Nanobody recognition of an Anaerobacillus amino acid decarboxylase

The target was an amino acid decarboxylase from Anaerobacillus, possibly a single domain of the enzyme.

Target sequence: MLDVKVQGTTAIIDVRENVLRGEHPKNEVLEYVKNAKEVTRFEIHLPLKGEPMVALLQSIGLDAYIEELGAEHFRIIAKK

Starting nanobody, numbered sequentially along the chain: QVQLVESGGGLVQAGGSLRLSCAASGSDIKDSVAGWYRQAPGKQRELVAAISSTGKTIYADSVKGRFTISRDNAKNTVYLQMNSLKPGDTAVYYCNLMDFGRSDIENYWGQGTQVTVSS

Modelled complex:
Amino acid sequence: MLDVKVQGTTAIIDVRENVLRGEHPKNEVLEYVKNAKEVTRFEIHLPLKGEPMVALLQSIGLDAYIEELGAEHFRIIAKK
Amino acid sequence: QVQLVESGGGLVQAGGSLRLSCAASGSDIKDSVAGWYRQAPGKQRELVAAISSTGKTIYADSVKGRFTISRDNAKNTVYLQMNSLKPGDTAVYYCNLMDFGRSDIENYWGQGTQVTVSS
């Protein structure tokens, strides 16, 4: 289950523990993003460089890029 | 080619200890997340413990305080110290590596080692 926090029109999705537990949350994240009508900006926190997730978000029309924030901590910013 | 070989399983009395080892070859584990999973007959495979490349650990609630995952990057080996074993810990234990060095996550699994805890 995704850990999502919504602050205004920004959703913060942290899947670092999900991935470390061996979960594959790619489809759940994509489904949330497609269905979150009140959200204009997504922050997705990952333990790895998530270029495939960035590409998926771009393919559905979002302006997406990834930043390294630290050891095993990356953040994708995706804007509608 | 990545290969994982588990060892250290066996039969042990309740309250006893075992140490599982997972020797990796074909990939350097220093940049990988390593984990131990277990599967009892008729049940789904479940996470027991995971350790990140930076040493962050996660444990299933059922093993917290009893099991310790560790890694030795120089030996390319992952360990699971299992203390205060209970009959409910009986399962096949599998080593897992998640390789983050590619554009996608690659998962590698060992063949498993049997742990049987008698009362």

Every structure and binding outcome described here was computed, and none came from an experiment.

1. The first design combined S52D and T54E in the nanobody's CDR2 with S103G and N107V in CDR3, and predicted binding was weaker. The mutations added two negative charges, removed one small side chain and made another nonpolar. Neither this design nor the starting nanobody could be placed reliably on the target, so the loss could not be traced to a contact or a single mutation. The starting sequence remained the incumbent, the best design so far.

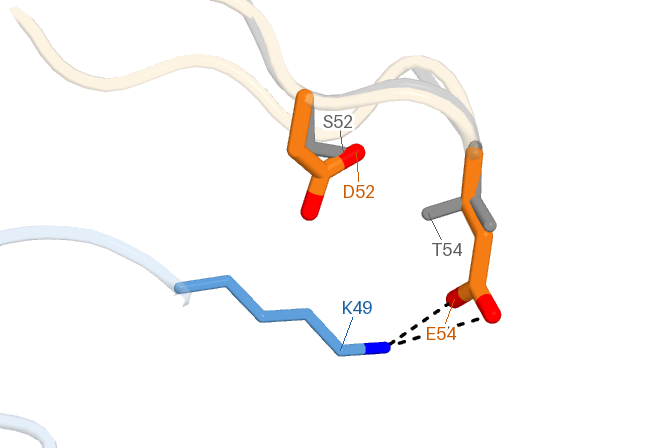
T54E and S52D near target K49, with the old binder laid onto the new pose; old side chains are gray, new ones orange and target residues blue. The close-ups each come from a single predicted structure, whose polar contacts are dashed; some don't hold up in repeat predictions, and the text doesn't count them.

2. S53T, in CDR2, left predicted binding about the same. Threonine kept the hydroxyl group of serine and added only a methyl. The binding position was still uncertain, and the mutation was not retained.

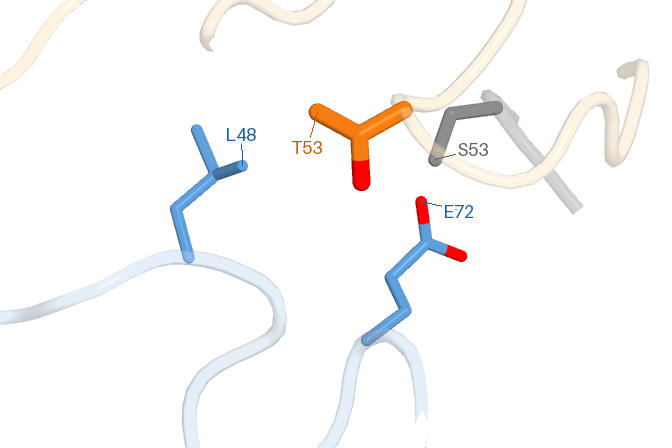
S53T, shown with target L48 and E72.

3. With S53L at the same position, predicted binding was weaker. Leucine was both larger than serine and unable to form side-chain hydrogen bonds. Beside the neutral result for threonine, this suggested a preference for a small hydroxyl-bearing residue, although no dependable model of the complex supported the idea at this stage. S53 stayed.

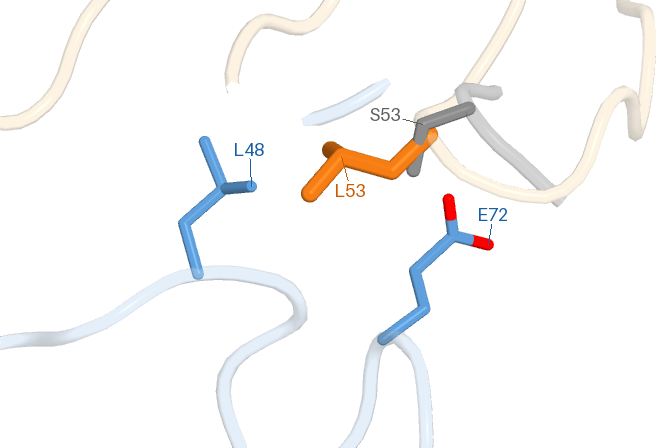
S53L, shown with target L48 and E72.

4. The CDR1 mutation K30S weakened predicted binding. It exchanged a long, positively charged side chain for a short, neutral one. With no settled placement before or after, contacts offered no explanation, and the lysine was kept.

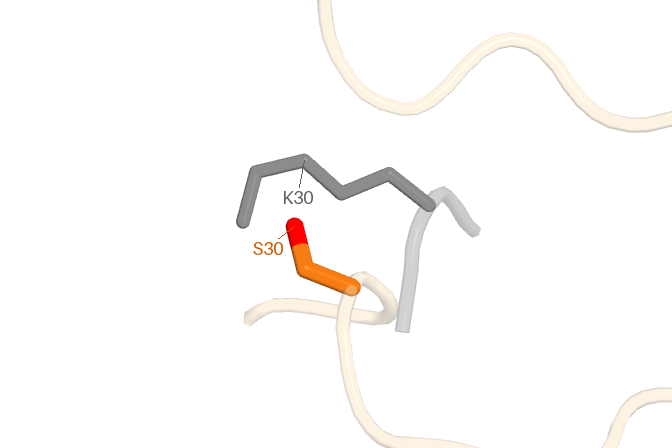
K30S, with no target residue close enough to be drawn.

5. S52R gave weaker predicted binding than the incumbent. Position 52 in CDR2 had now carried a positive charge on its own and a negative one among other mutations, both times in a losing design. A small, neutral residue may have suited it better, but the orientation remained too uncertain to show why. The arginine was dropped.

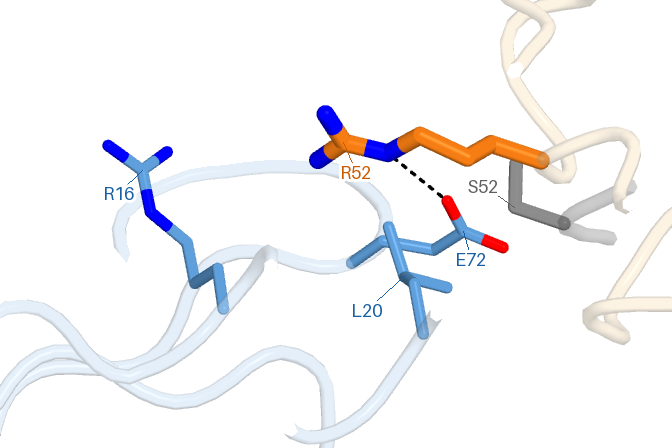
S52R, shown with target R16, L20 and E72.

6. Predicted binding was weaker after I105W in CDR3. Tryptophan preserved the hydrophobic character of the position but replaced a compact, branched side chain with a broad, rigid ring system. Its bulk may have been hard to accommodate, though neither sequence yielded a trustworthy complex. I105 was retained.

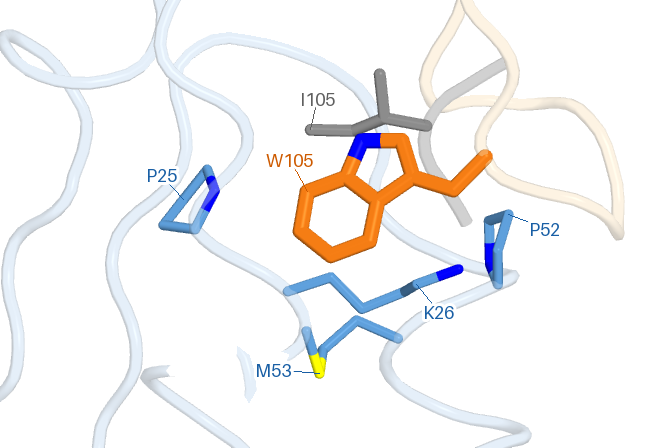
I105W with target P25, K26, P52 and M53, the old binder laid onto the new pose.

7. F100L, also in CDR3, made predicted binding stronger. The nanobody, previously without a well-defined position, now settled against the target, with L100 resting on the target loop residues P47, L48 and E72. Proline and leucine offer nonpolar surfaces, as does the carbon stem of glutamate. The smaller aliphatic side chain probably fitted among them more readily than a flat phenyl ring. This design became the incumbent.

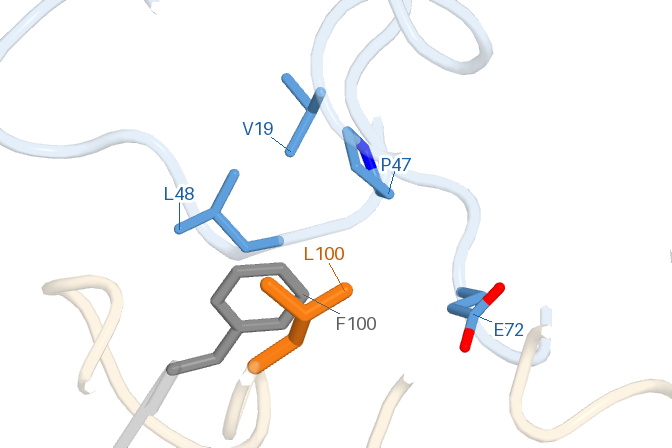
F100L, shown with target V19, P47, L48 and E72.

8. S52H made predicted binding much weaker. In the incumbent, the nanobody's S52 lay against L20 in a target helix; with histidine there, the complex could no longer be modelled with confidence. Aspartate, arginine and histidine differ in charge, but all are larger than serine, so limited room beside target L20 was a plausible common cause. The aspartate had never been tested alone, however. Serine was kept.

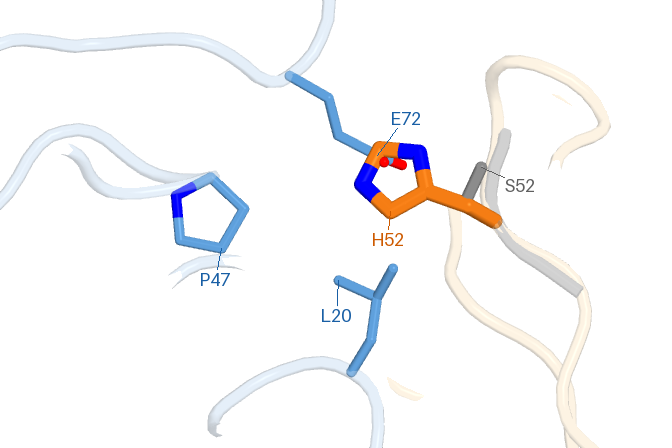
S52H with target L20, P47 and E72, the variant laid onto the earlier design's pose.

9. Much stronger predicted binding followed M98Q in CDR3. Methionine had made only a nonpolar contact with target V19, whereas glutamine formed hydrogen bonds to the V19 backbone and to target H24. Nearby, the nanobody's I105 gained contacts with the same two residues, while its L100 lost contact with target L48. Glutamine has roughly the reach of methionine but ends in an amide that can both donate and accept hydrogen bonds. It probably satisfied polar groups that methionine had left unpaired, and held the loop more precisely. Q98 joined L100 in the incumbent.

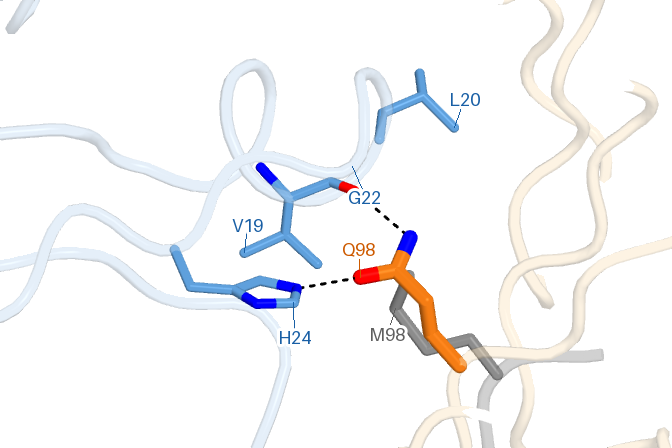
M98Q, shown with target V19, L20, G22 and H24.

10. The CDR1 mutation V33I strengthened predicted binding. Valine had touched only target L20, but isoleucine, one carbon longer, reached both V19 and L20. The nanobody's L100 also recovered its contact with target L48. The added carbon seemed to fill space against the hydrophobic face of the helix while preserving the branched shape of valine. I33 was carried forward.

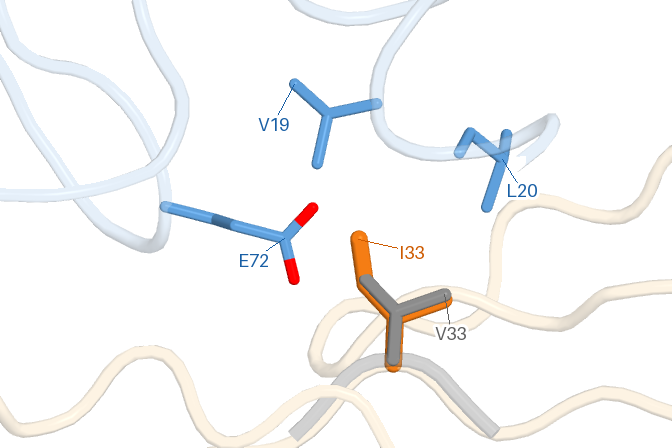
V33I, shown with target V19, L20 and E72.

11. The next design carried D31T in CDR1, K56Y in CDR2 and the CDR3 reversions Q98M and L100F, and its predicted binding was much weaker. In the incumbent, D31 had no consistent partner, K56 lay against target L20, Q98 made its two hydrogen bonds and L100 touched target P47, L48 and E72. After the mutations, no reliable binding arrangement remained. The reversions were the likeliest cause, since each undid a mutation that had helped on its own, but the effects of D31T and K56Y could not be separated from theirs. None of the four was kept.

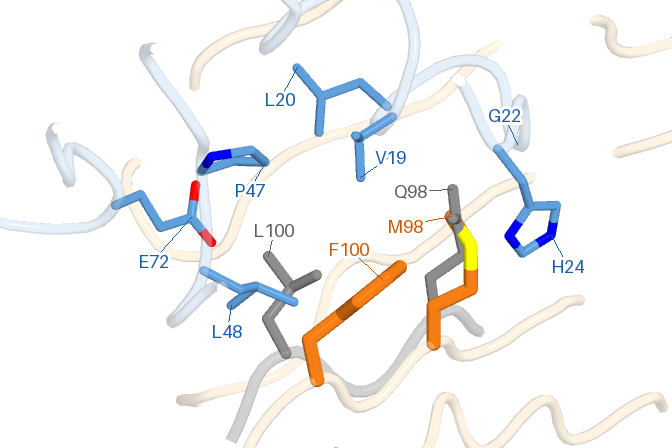
L100F and Q98M, shown with target V19, L20, H24, P47, L48 and E72.

12. T54V and I58V in CDR2, together with G101S and N107Q in CDR3, produced stronger predicted binding. At position 54, replacing a hydroxyl with a methyl extended the contact from target A71 to both A71 and E72. V58 lay against target L20 and R21, as isoleucine had. Position 101 had no lasting contact in either form, and position 107 only grazed target H24 before and after. Elsewhere, the nanobody's I105 lost its contact with H24. These small shifts did not identify the source of the gain, and all four mutations passed into the incumbent together.

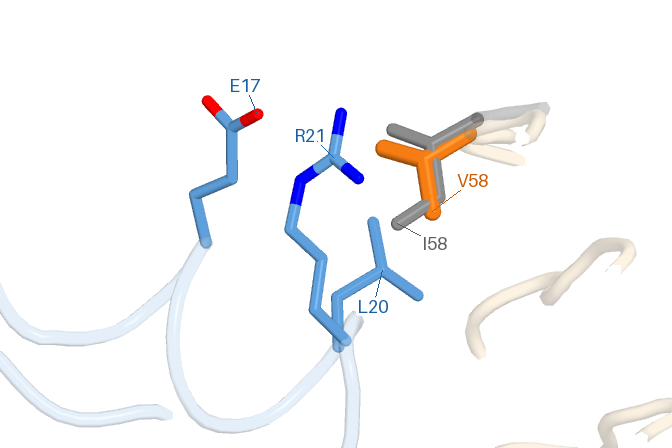
I58V, shown with target E17, L20 and R21.

13. Predicted binding was essentially unchanged by D104S in CDR3. Aspartate and serine alike only brushed target L48 and P52. The negative charge therefore appeared to matter little at this edge of the interface, and the incumbent kept D104.

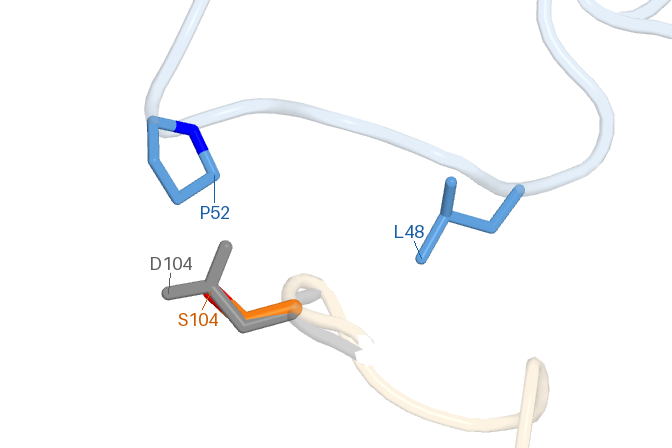
D104S, shown with target L48 and P52.

14. V58A made no appreciable difference to predicted binding. Alanine still met target L20 and R21, as valine and isoleucine had before it. The contact in this part of CDR2 apparently depended mostly on atoms close to the backbone, with little need for a branched side chain. V58 remained.

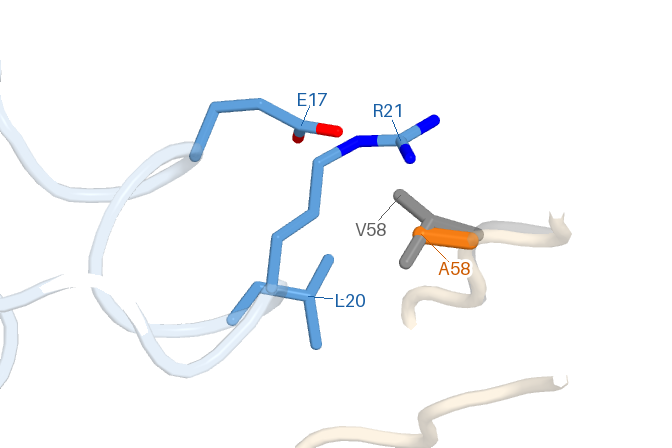
V58A, shown with target E17, L20 and R21.

15. With G55L in CDR2, predicted binding held about level. Neither glycine nor leucine engaged the target consistently. The loop seemed able to accept a large hydrophobic side chain here, but had no target surface to bury it against. The mutation was not adopted.

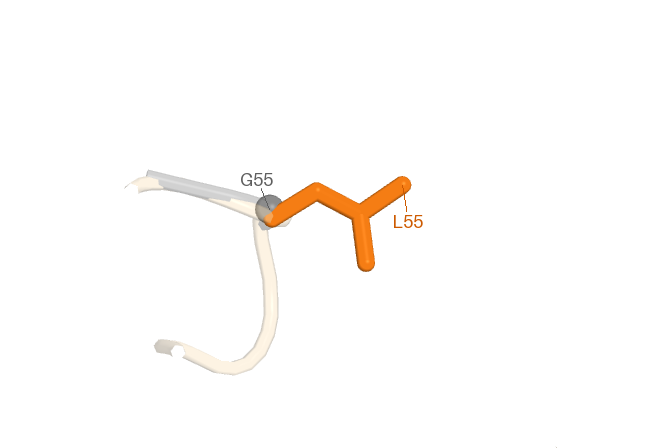
G55L, with no target residue near enough to appear.

16. The reversion V54T left predicted binding much as it was. Threonine kept the contact with target A71 and gave up the one with E72. This isolated one of the mutations in design 12 and suggested that the extra E72 contact did not by itself account for that design's gain. The incumbent retained V54.

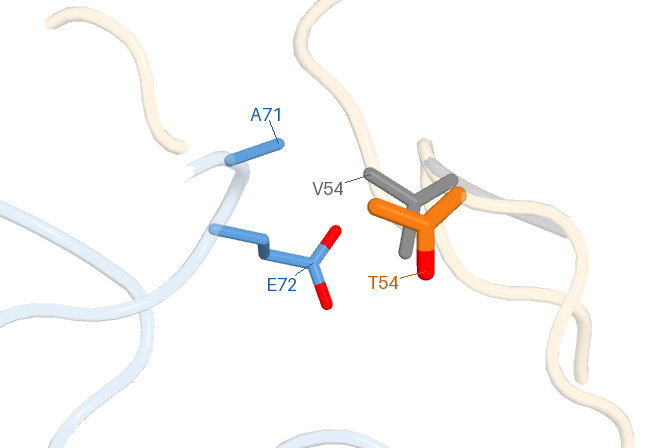
V54T, shown with target A71 and E72.

Design 12 was the best overall. It differed from the starting nanobody by V33I, T54V, I58V, M98Q, F100L, G101S and N107Q, its interface was modelled with confidence, and its predicted binding was much stronger.

Final sequence: QVQLVESGGGLVQAGGSLRLSCAASGSDIKDSIAGWYRQAPGKQRELVAAISSVGKTVYADSVKGRFTISRDNAKNTVYLQMNSLKPGDTAVYYCNLQDLSRSDIEQYWGQGTQVTVSS

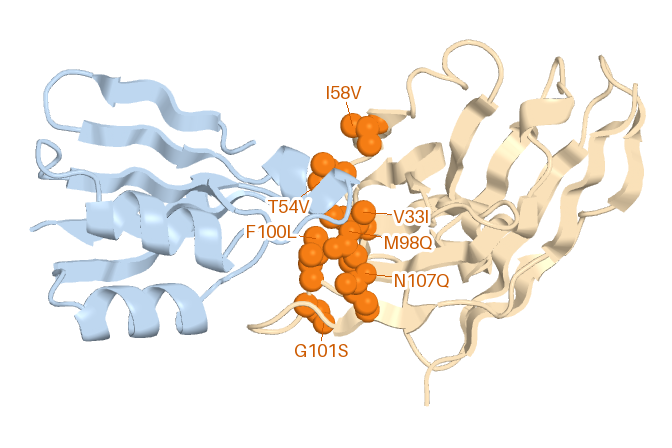
The whole final complex, with the target in pale blue, the binder in pale orange and the side chains that differ from the start as orange spheres.

For this target, the predictions favored a binder that covered the helical patch at V19, L20 and R21 and the neighboring loops with closely fitting side chains of modest size. Three nanobody positions had the clearest support: glutamine at 98, to hydrogen-bond with the target's V19 backbone and H24; leucine at 100, against target P47, L48 and E72; and isoleucine at 33, across target V19 and L20. Isoleucine at 105 added nonpolar contact with target V19 and L48. Position 53 favored a small residue with a hydroxyl, and in the final model S53 hydrogen-bonded to target E72 through both backbone and side chain. The nanobody's A50, K56 and V58 surrounded target L20, its framework L47 met target R21, and its S103 met target P52, although most of these contacts were never tested individually.

Nanobody positions 54, 55, 58 and 104 tolerated the alternatives tried singly, without gaining from them. The predictions disfavored residues larger than serine at 52, leucine at 53, aromatic rings at 100 and 105, methionine in place of the amide at 98 and, for reasons the contacts did not reveal, serine in place of K30.